The target was a universal stress protein.

Target sequence: MVLKYSQIIVAVDGSKESRWAFQKAVGIAERNNASLNLVNIIDTRSYAAVEAYDRSIAERAQKFAEELLTEYKQEAEEAGLQNVNIIVEYGSPKTMISRDLSKKISADLIICGATGLNKVERFLIGSVSENIVRSANCDVLVVRTPEDKE

Starting minibinder: EYVDLSELKKKGKTKIFKLPLDEDGEKIIYFKLKIEDNKLIIYISEDEDLTEKNFDELLVLNLSKYKDDGLKIEGGKPVKIKVDKKESKVYILR

Backbone model:
């Protein structure tokens, strides 16, 4: 018997590795006939002190996230996926994806890049991805771009 | 090819496989498997220098969620991973 994934989350933040993760997620969703959920978490801890002073920062972050995910949704639909959802949430990326969001939508696979927007050493896994691996209650796929990211 | 899950559960044990995807052996997928905290951790690469820091993909399967057998998983690579909990084996298939 072959288990099929039905609800897939892919974490997207605009980085090259999240772009790579998205491309893999499209292929996996197509082969599994699964719903693909494009997720961006706006980190409230990064904006807490500034947002109390200037609320437009959160509005710009939301607009950027929505535009980014809309572009990816269109690309996924052009590749033939019929069930692609956009999810923008506020909170802690470390816990929102692995616990809150995955439970809410009954995700059975979470796909993420090894690193985020800020490039770290090429041999490290970012703290968001590491937390997802440790705390998710479903399967996790972490992808890394090939060494030739020039 | 398969690996015995009981052998992977022993302290410090990992298993390395290679799977040729074509008859000429020009496209080979390497796998490194281990178990931590009831999770089957699978590092996957087309590079034979596969390490926990040098991988293309990392697949983490929560073994507590799996039934006895028949689970086949296709990640981003064109290979299938079957976990047979009844026989305590993990198979890597084309």
């Amino acid at each position: 018997m072959v288990l099929k994934y039905s609800q897939i989350i892919v974490a997207v933040d605009g980085s090259k590795e999240s772009r790579w993760a998205f491309q893999k997620a499209v292929g996996i969703a197509e082969r599994n006939n699964a719903s693909l959920n494009l997720v961006n978490i706006i980190d409230t801890r990064s904006y807490a002190a500034v947002e109390a002073y200037d609320r437009s920062i959160a509005e710009r972050a939301q607009k950027f996230a929505e535009e980014l995910l809309t572009e990816y949704k269109q690309e996924a639909e052009e590749a033939g996926l019929q069930n692609v959802n956009i999810i923008v949430e506020y909170g802690s990326p470390k816990t929102m994806i692995s616990r809150d969001l995955s439970k809410k939508i009954s995700a059975d696979l979470i796909i993420c890049g090894a690193t985020g927007l800020n490039k770290v050493e090429r041999f490290l896994i970012g703290s968001v991805s590491e937390n997802i691996v440790r705390s998710a209650n479903c399967d996790v796929l972490v992808v890394r771009t090939p060494e030739d990211k020039e | 090819e398969y690996v015995d899950l009981s052998e992977l559960k022993k302290k410090g044990k990992t298993k390395i496989f290679k799977l040729p995807l074509d008859e000429d052996g020009e496209k080979i997928i390497y796998f490194k498997l281990k178990i931590e905290d009831n999770k089957l951790i699978i590092y996957i690469s087309e590079d034979e220098d596969l390490t926990e820091k040098n991988f293309d993909e990392l697949l983490v399967l929560n073994l507590s969620k799996y039934k006895d057998d028949g689970l086949k998983i296709e990640g981003g690579k064109p290979v299938k991973i079957k976990v047979d909990k009844k026989e305590s084996k993990v198979y890597i298939l084309r």

All structures and binding outcomes here are computed predictions, and none was measured in an assay.

The first design, K53A+F55K, ranked lower than the starting binder, which stayed as the reference. In a binder loop, K53 had rested on target F123 and made a backbone hydrogen bond to R144, while F55 lay against I125 and R144. Alanine only grazed target L124 and lysine only grazed R144, so lost packing probably explains the drop.

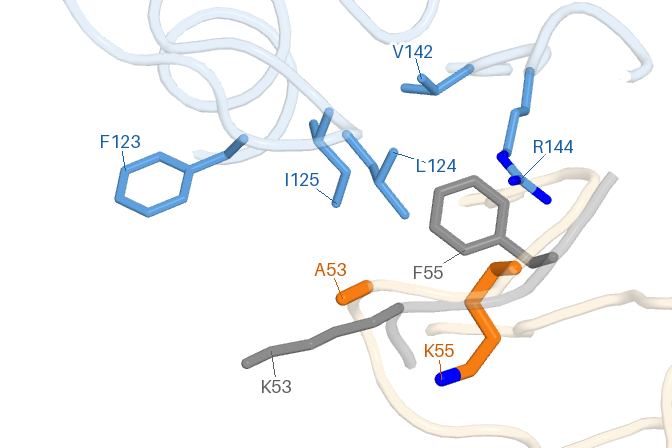
K53A+F55K near target F123, I125 and R144, with old side chains gray, new ones orange and target residues blue. The close-ups each come from a single predicted structure, whose polar contacts are dashed; the discussion ignores those that don't recur across predictions.

F55Q+I73W was a far poorer predicted binder. It could not be placed reliably on the target, so its contacts are unknown. Glutamine removed the ring that had met target I125 and R144, and tryptophan added bulk where isoleucine had touched target Y5; either could have been responsible.

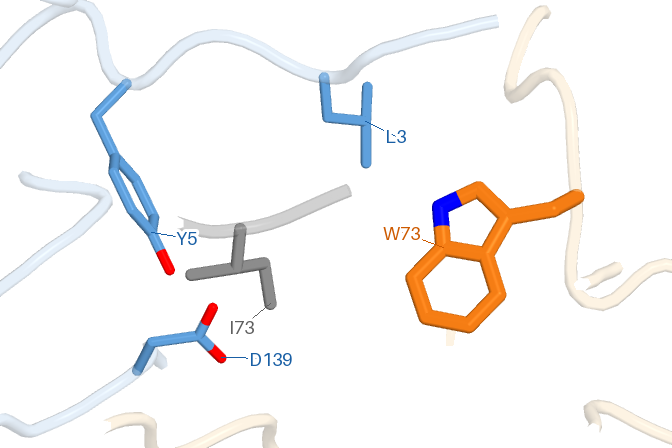
I73W laid onto the reference pose, near target L3, Y5 and D139.

With L59A+K65R, computed binding went down. Binder L59, on strand 5, had packed against target L141, which alanine hardly reached. R65 formed a salt bridge to target D139, where lysine had only brushed N137, but the new charge pair apparently did not make up for the lost hydrophobic contact.

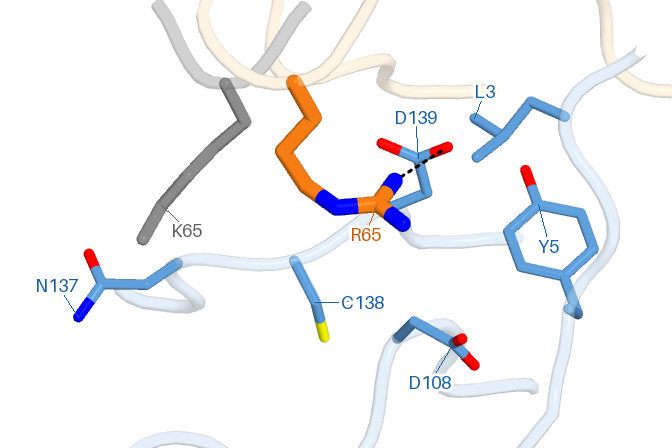
K65R near target N137, C138 and D139.

K72I+K77Y ranked about level with the reference and was not kept. Isoleucine on binder strand 6 lay against target V2 as lysine had, and loop position 77 had no lasting contact with either side chain.

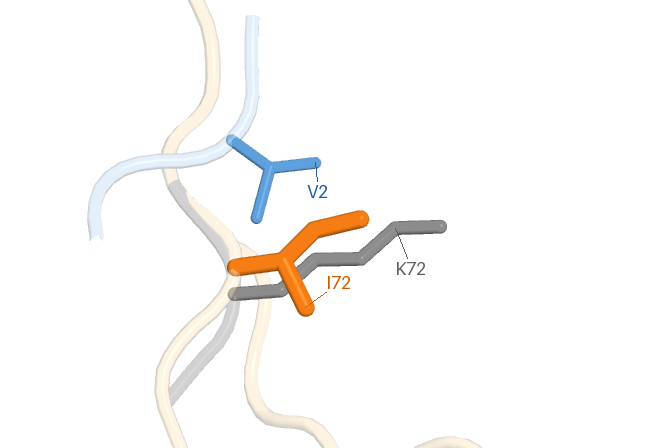
K72I beside target V2.

K53F+K65Y was far inferior by the score, and no dependable pose emerged. Aromatic rings replaced two binder lysines, one that had packed on target F123 and one at the fringe near N137. Without a pose, the contacts cannot explain the result.

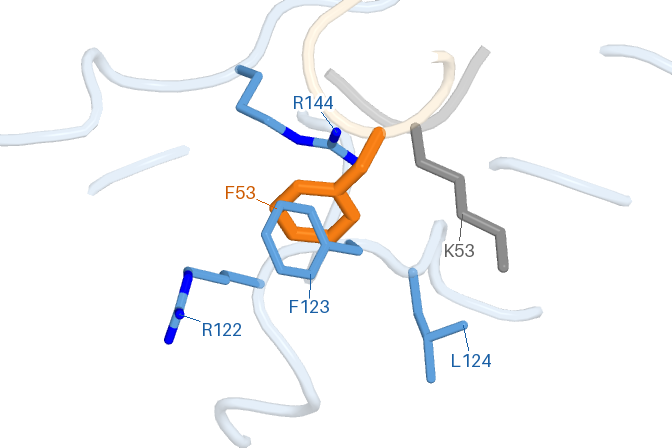
K53F laid onto the reference pose, near target F123, L124 and R144.

L59G+G70S was predicted to bind much more weakly, with its placement uncertain. Glycine removed the side chain that had covered target L141 and may have loosened the binder strand. Serine could also have contributed, by restricting a loop that skimmed target M1, V2 and L3.

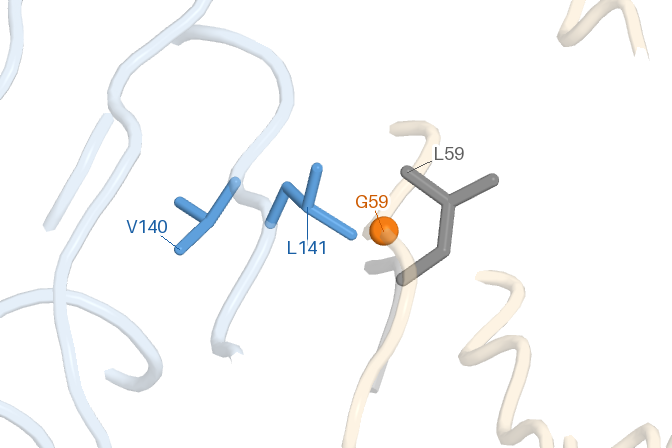
L59G laid onto the reference pose, near target V140 and L141.

G70Q+I73F left computed binding essentially unchanged, and the reference stood. Binder Q70 remained at the margin of target M1 and L3, and phenylalanine took over isoleucine's contact with target Y5. A ring could fit at 73, with no evident benefit.

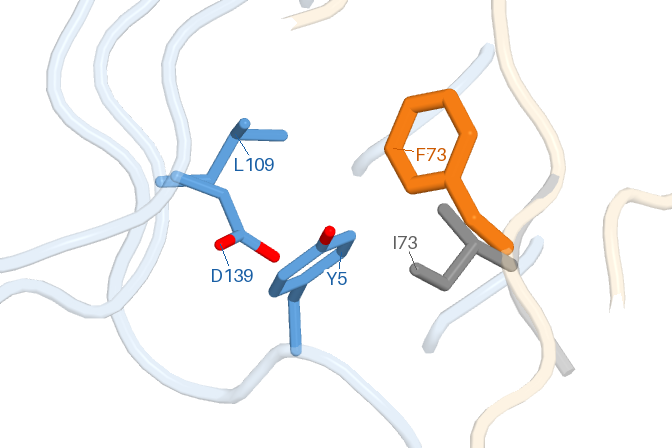
I73F near target Y5, L109 and D139.

L71S+K72V ranked higher and became the reference. Binder L71 had packed on target L3, and K72 on V2. Now serine only brushed target K4, while valine lay against M1 and L3 and formed a backbone-to-backbone hydrogen bond with K4. Binder Y66 and I73 also gained packing on K4, and N62 on target C138. Valine favors strand geometry, and the pair may have helped the target's N-terminus settle along strand 6, though neither substitution was tried alone.

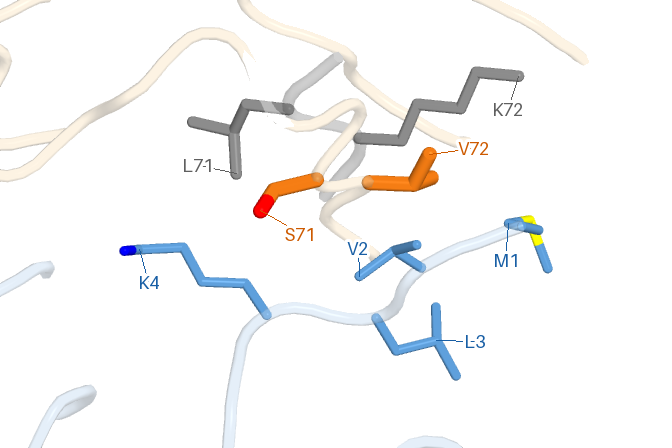
L71S+K72V beside target M1, V2, L3 and K4.

For F55L+E57M, computed binding fell sharply. Binder L55 made a backbone hydrogen bond to target R144 but lacked the ring's packing on I125 and R144. M57 touched target L141 and V143 just as glutamate had. Farther away, binder V72 lost its hydrogen bond to target K4, suggesting that the disturbance spread across the interface.

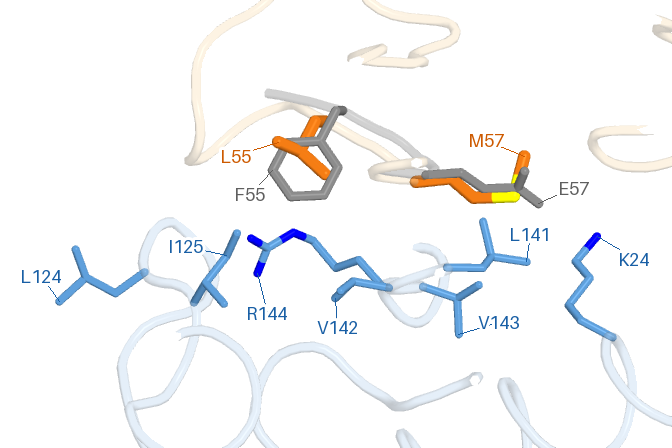
F55L+E57M near target I125, L141, V143 and R144.

F55E+L61M ranked far lower and gave no trustworthy pose. Glutamate might seem a partner for target R144, but it put a charge where the ring had also covered hydrophobic I125. Methionine replaced the leucine lying against target D139, and the two effects cannot be separated.

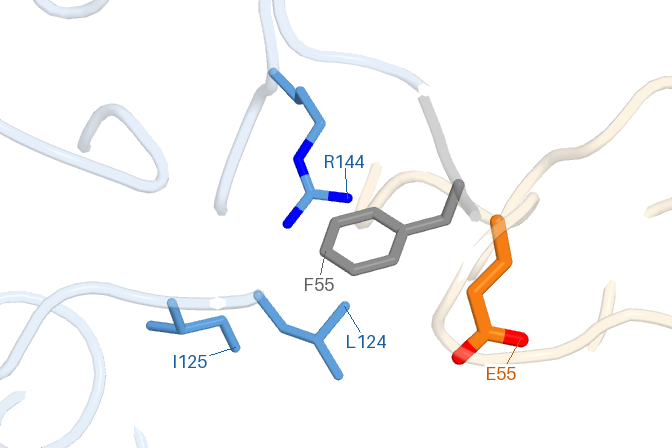
F55E laid onto the reference pose, near target L124, I125 and R144.

L61N+V72M was a much poorer predicted binder. Binder N61 kept leucine's contact with target D139 and added a hydrogen bond to it. M72, however, only grazed target K4, giving up valine's backbone bond and its packing on M1 and L3, and binder I73 came away from K4 and Y5. Losing the N-terminal contacts plausibly outweighed the added bond.

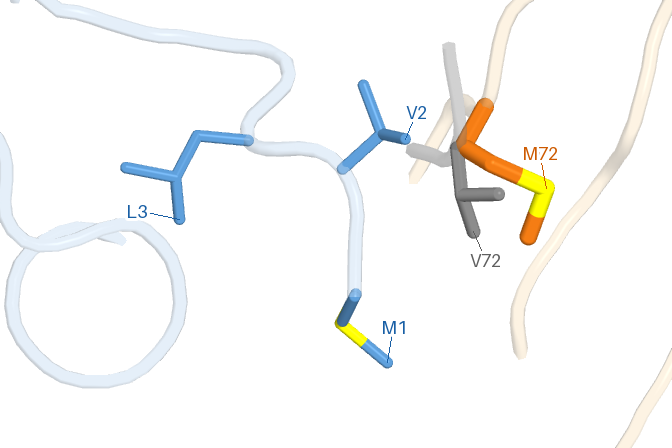
V72M near target M1, V2 and L3.

L61W+G75L was far inferior to the reference by the score. Tryptophan still lay against target D139, and position 75 stayed marginal, near target K24 and R31. Binder E57 gained a salt bridge to K24, but both E57 and L59 left target L141, and V72 left M1. The added bulk may have pushed the binder off these hydrophobic contacts.

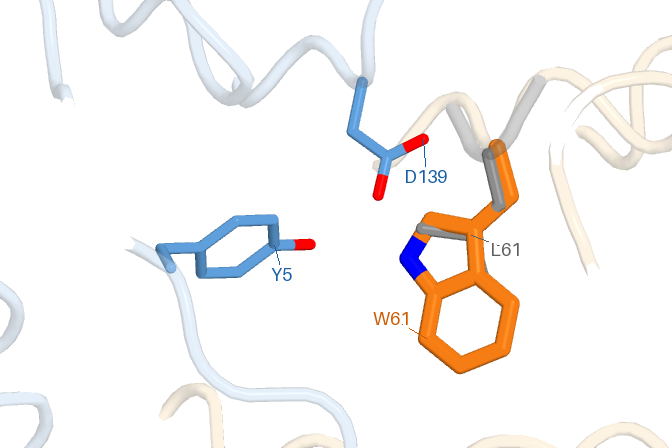
L61W near target Y5 and D139.

L58M+I73V was predicted to bind more tightly and became the reference, retaining L71S+K72V. Binder M58 preserved leucine's backbone hydrogen bond and packing with target V142, and V73 touched target K4 and Y5 as isoleucine had. The partners were the same, so the contacts do not explain the gain; a subtly better fit is possible.

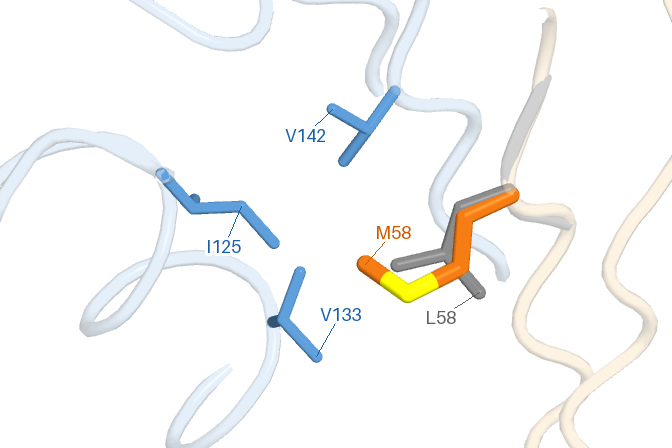
L58M near target I125, V133 and V142.

L59F+E74I ranked lower. Phenylalanine kept leucine's contact with target L141. Binder E74 had packed on target L3 and R31, with a salt bridge to R31 and a hydrogen bond to N32, whereas isoleucine only packed on Y5. Despite a new backbone bond from binder S71 to target L3, losing the polar links to the helix was a likely cost.

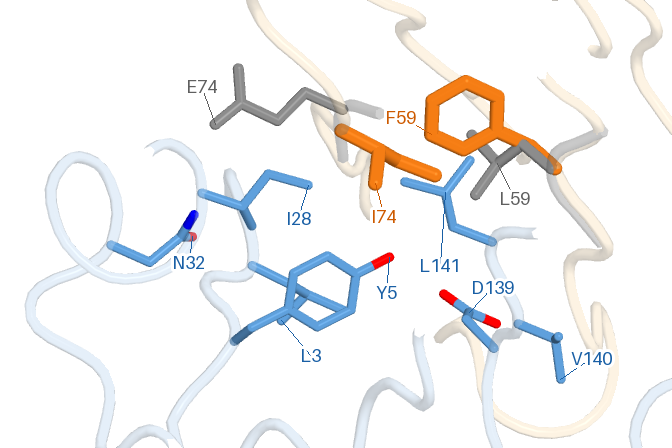
L59F+E74I near target Y5, I28, N32 and L141.

With K53R+L61N, computed binding dropped steeply. Binder R53 reproduced lysine's contacts with target F123 and R144, and N61 again added a hydrogen bond to D139. Yet binder N62 lost its packing on target N137 and C138, E57 left V143, and binder K77 approached the like charge of target K24. Every design replacing L61 had fared badly, hinting that leucine's shape mattered more than a polar bond, although each carried a second substitution.

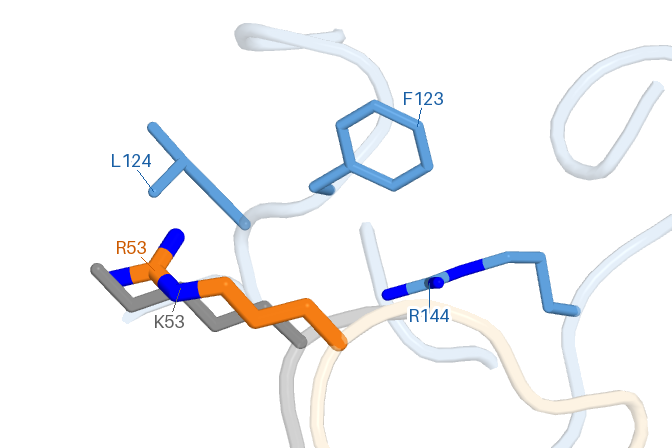
K53R near target F123, L124 and R144.

N62G+V72I was predicted to bind far more weakly, and the pose shifted. Binder N62 had packed on target N137 and C138 and hydrogen-bonded to the N137 backbone; glycine kept only the backbone bond to D139. I72 held none of valine's contacts with target M1, L3 and K4. The extra carbon may have fitted poorly, or the loss at 62 may have moved the whole binder.

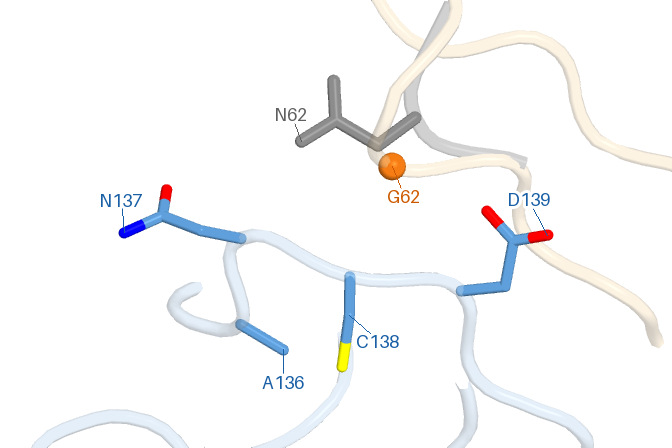
N62G near target N137, C138 and D139.

Y66E+E74D was inferior by the score and also moved the pose. Binder Y66 had packed on target K4 and D139 and hydrogen-bonded to D139, and E74 had reached target R31 and N32. Neither replacement held a stable contact, and binder K39 lost its hydrogen bonds to the backbone of target V133 and R134. Glutamate may have been repelled by D139, while aspartate may have been too short to reach R31.

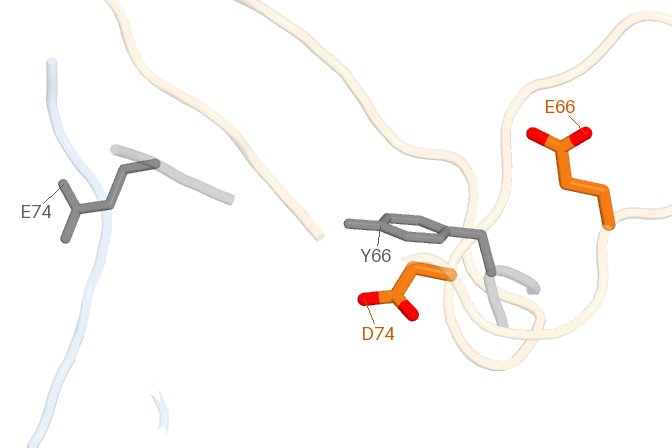
Y66E+E74D, with the old binder laid onto the new pose and no target residue close enough to be drawn.

The best design carried L58M+L71S+K72V+I73V. It ranked far higher than the start and had a confidently predicted interface.

Final sequence: EYVDLSELKKKGKTKIFKLPLDEDGEKIIYFKLKIEDNKLIIYISEDEDLTEKNFDEMLVLNLSKYKDDGSVVEGGKPVKIKVDKKESKVYILR

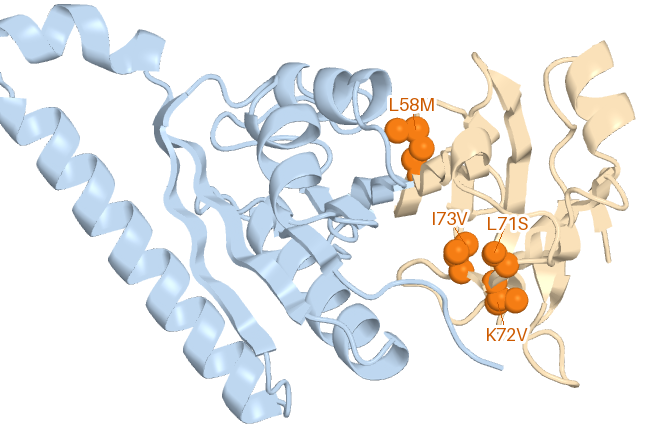
The final complex, with the target pale blue, the binder pale orange and side chains that differ from the start as orange spheres.

Since substitutions came in pairs, preferences at single positions remain inferences. The predictions favor a binder whose strand 5 pairs with the target's strand from D139 to R144, through the backbone of binder residues 56, 58, 60 and 62. Along it, they favor methionine or leucine at 58 against target V142, leucine at 59 against L141, leucine at 61 against D139, and asparagine at 62 for N137 and C138. At one end, binder K53 and the ring of F55 cover target F123, I125 and R144, while binder K39 bonds to the backbone of target V133 and R134.

Around the target's N-terminus, the predictions favor serine at binder position 71 together with valine at 72, a moderate hydrophobic side chain at 73 against target Y5, and tyrosine at 66 between target K4 and D139. Binder position 74 appears to need glutamate's charge and reach for target R31 and N32. The changes to avoid are removing the ring at 55, shrinking 59 or 62, replacing L61, enlarging V72, and trading established packing for a new salt bridge or hydrogen bond.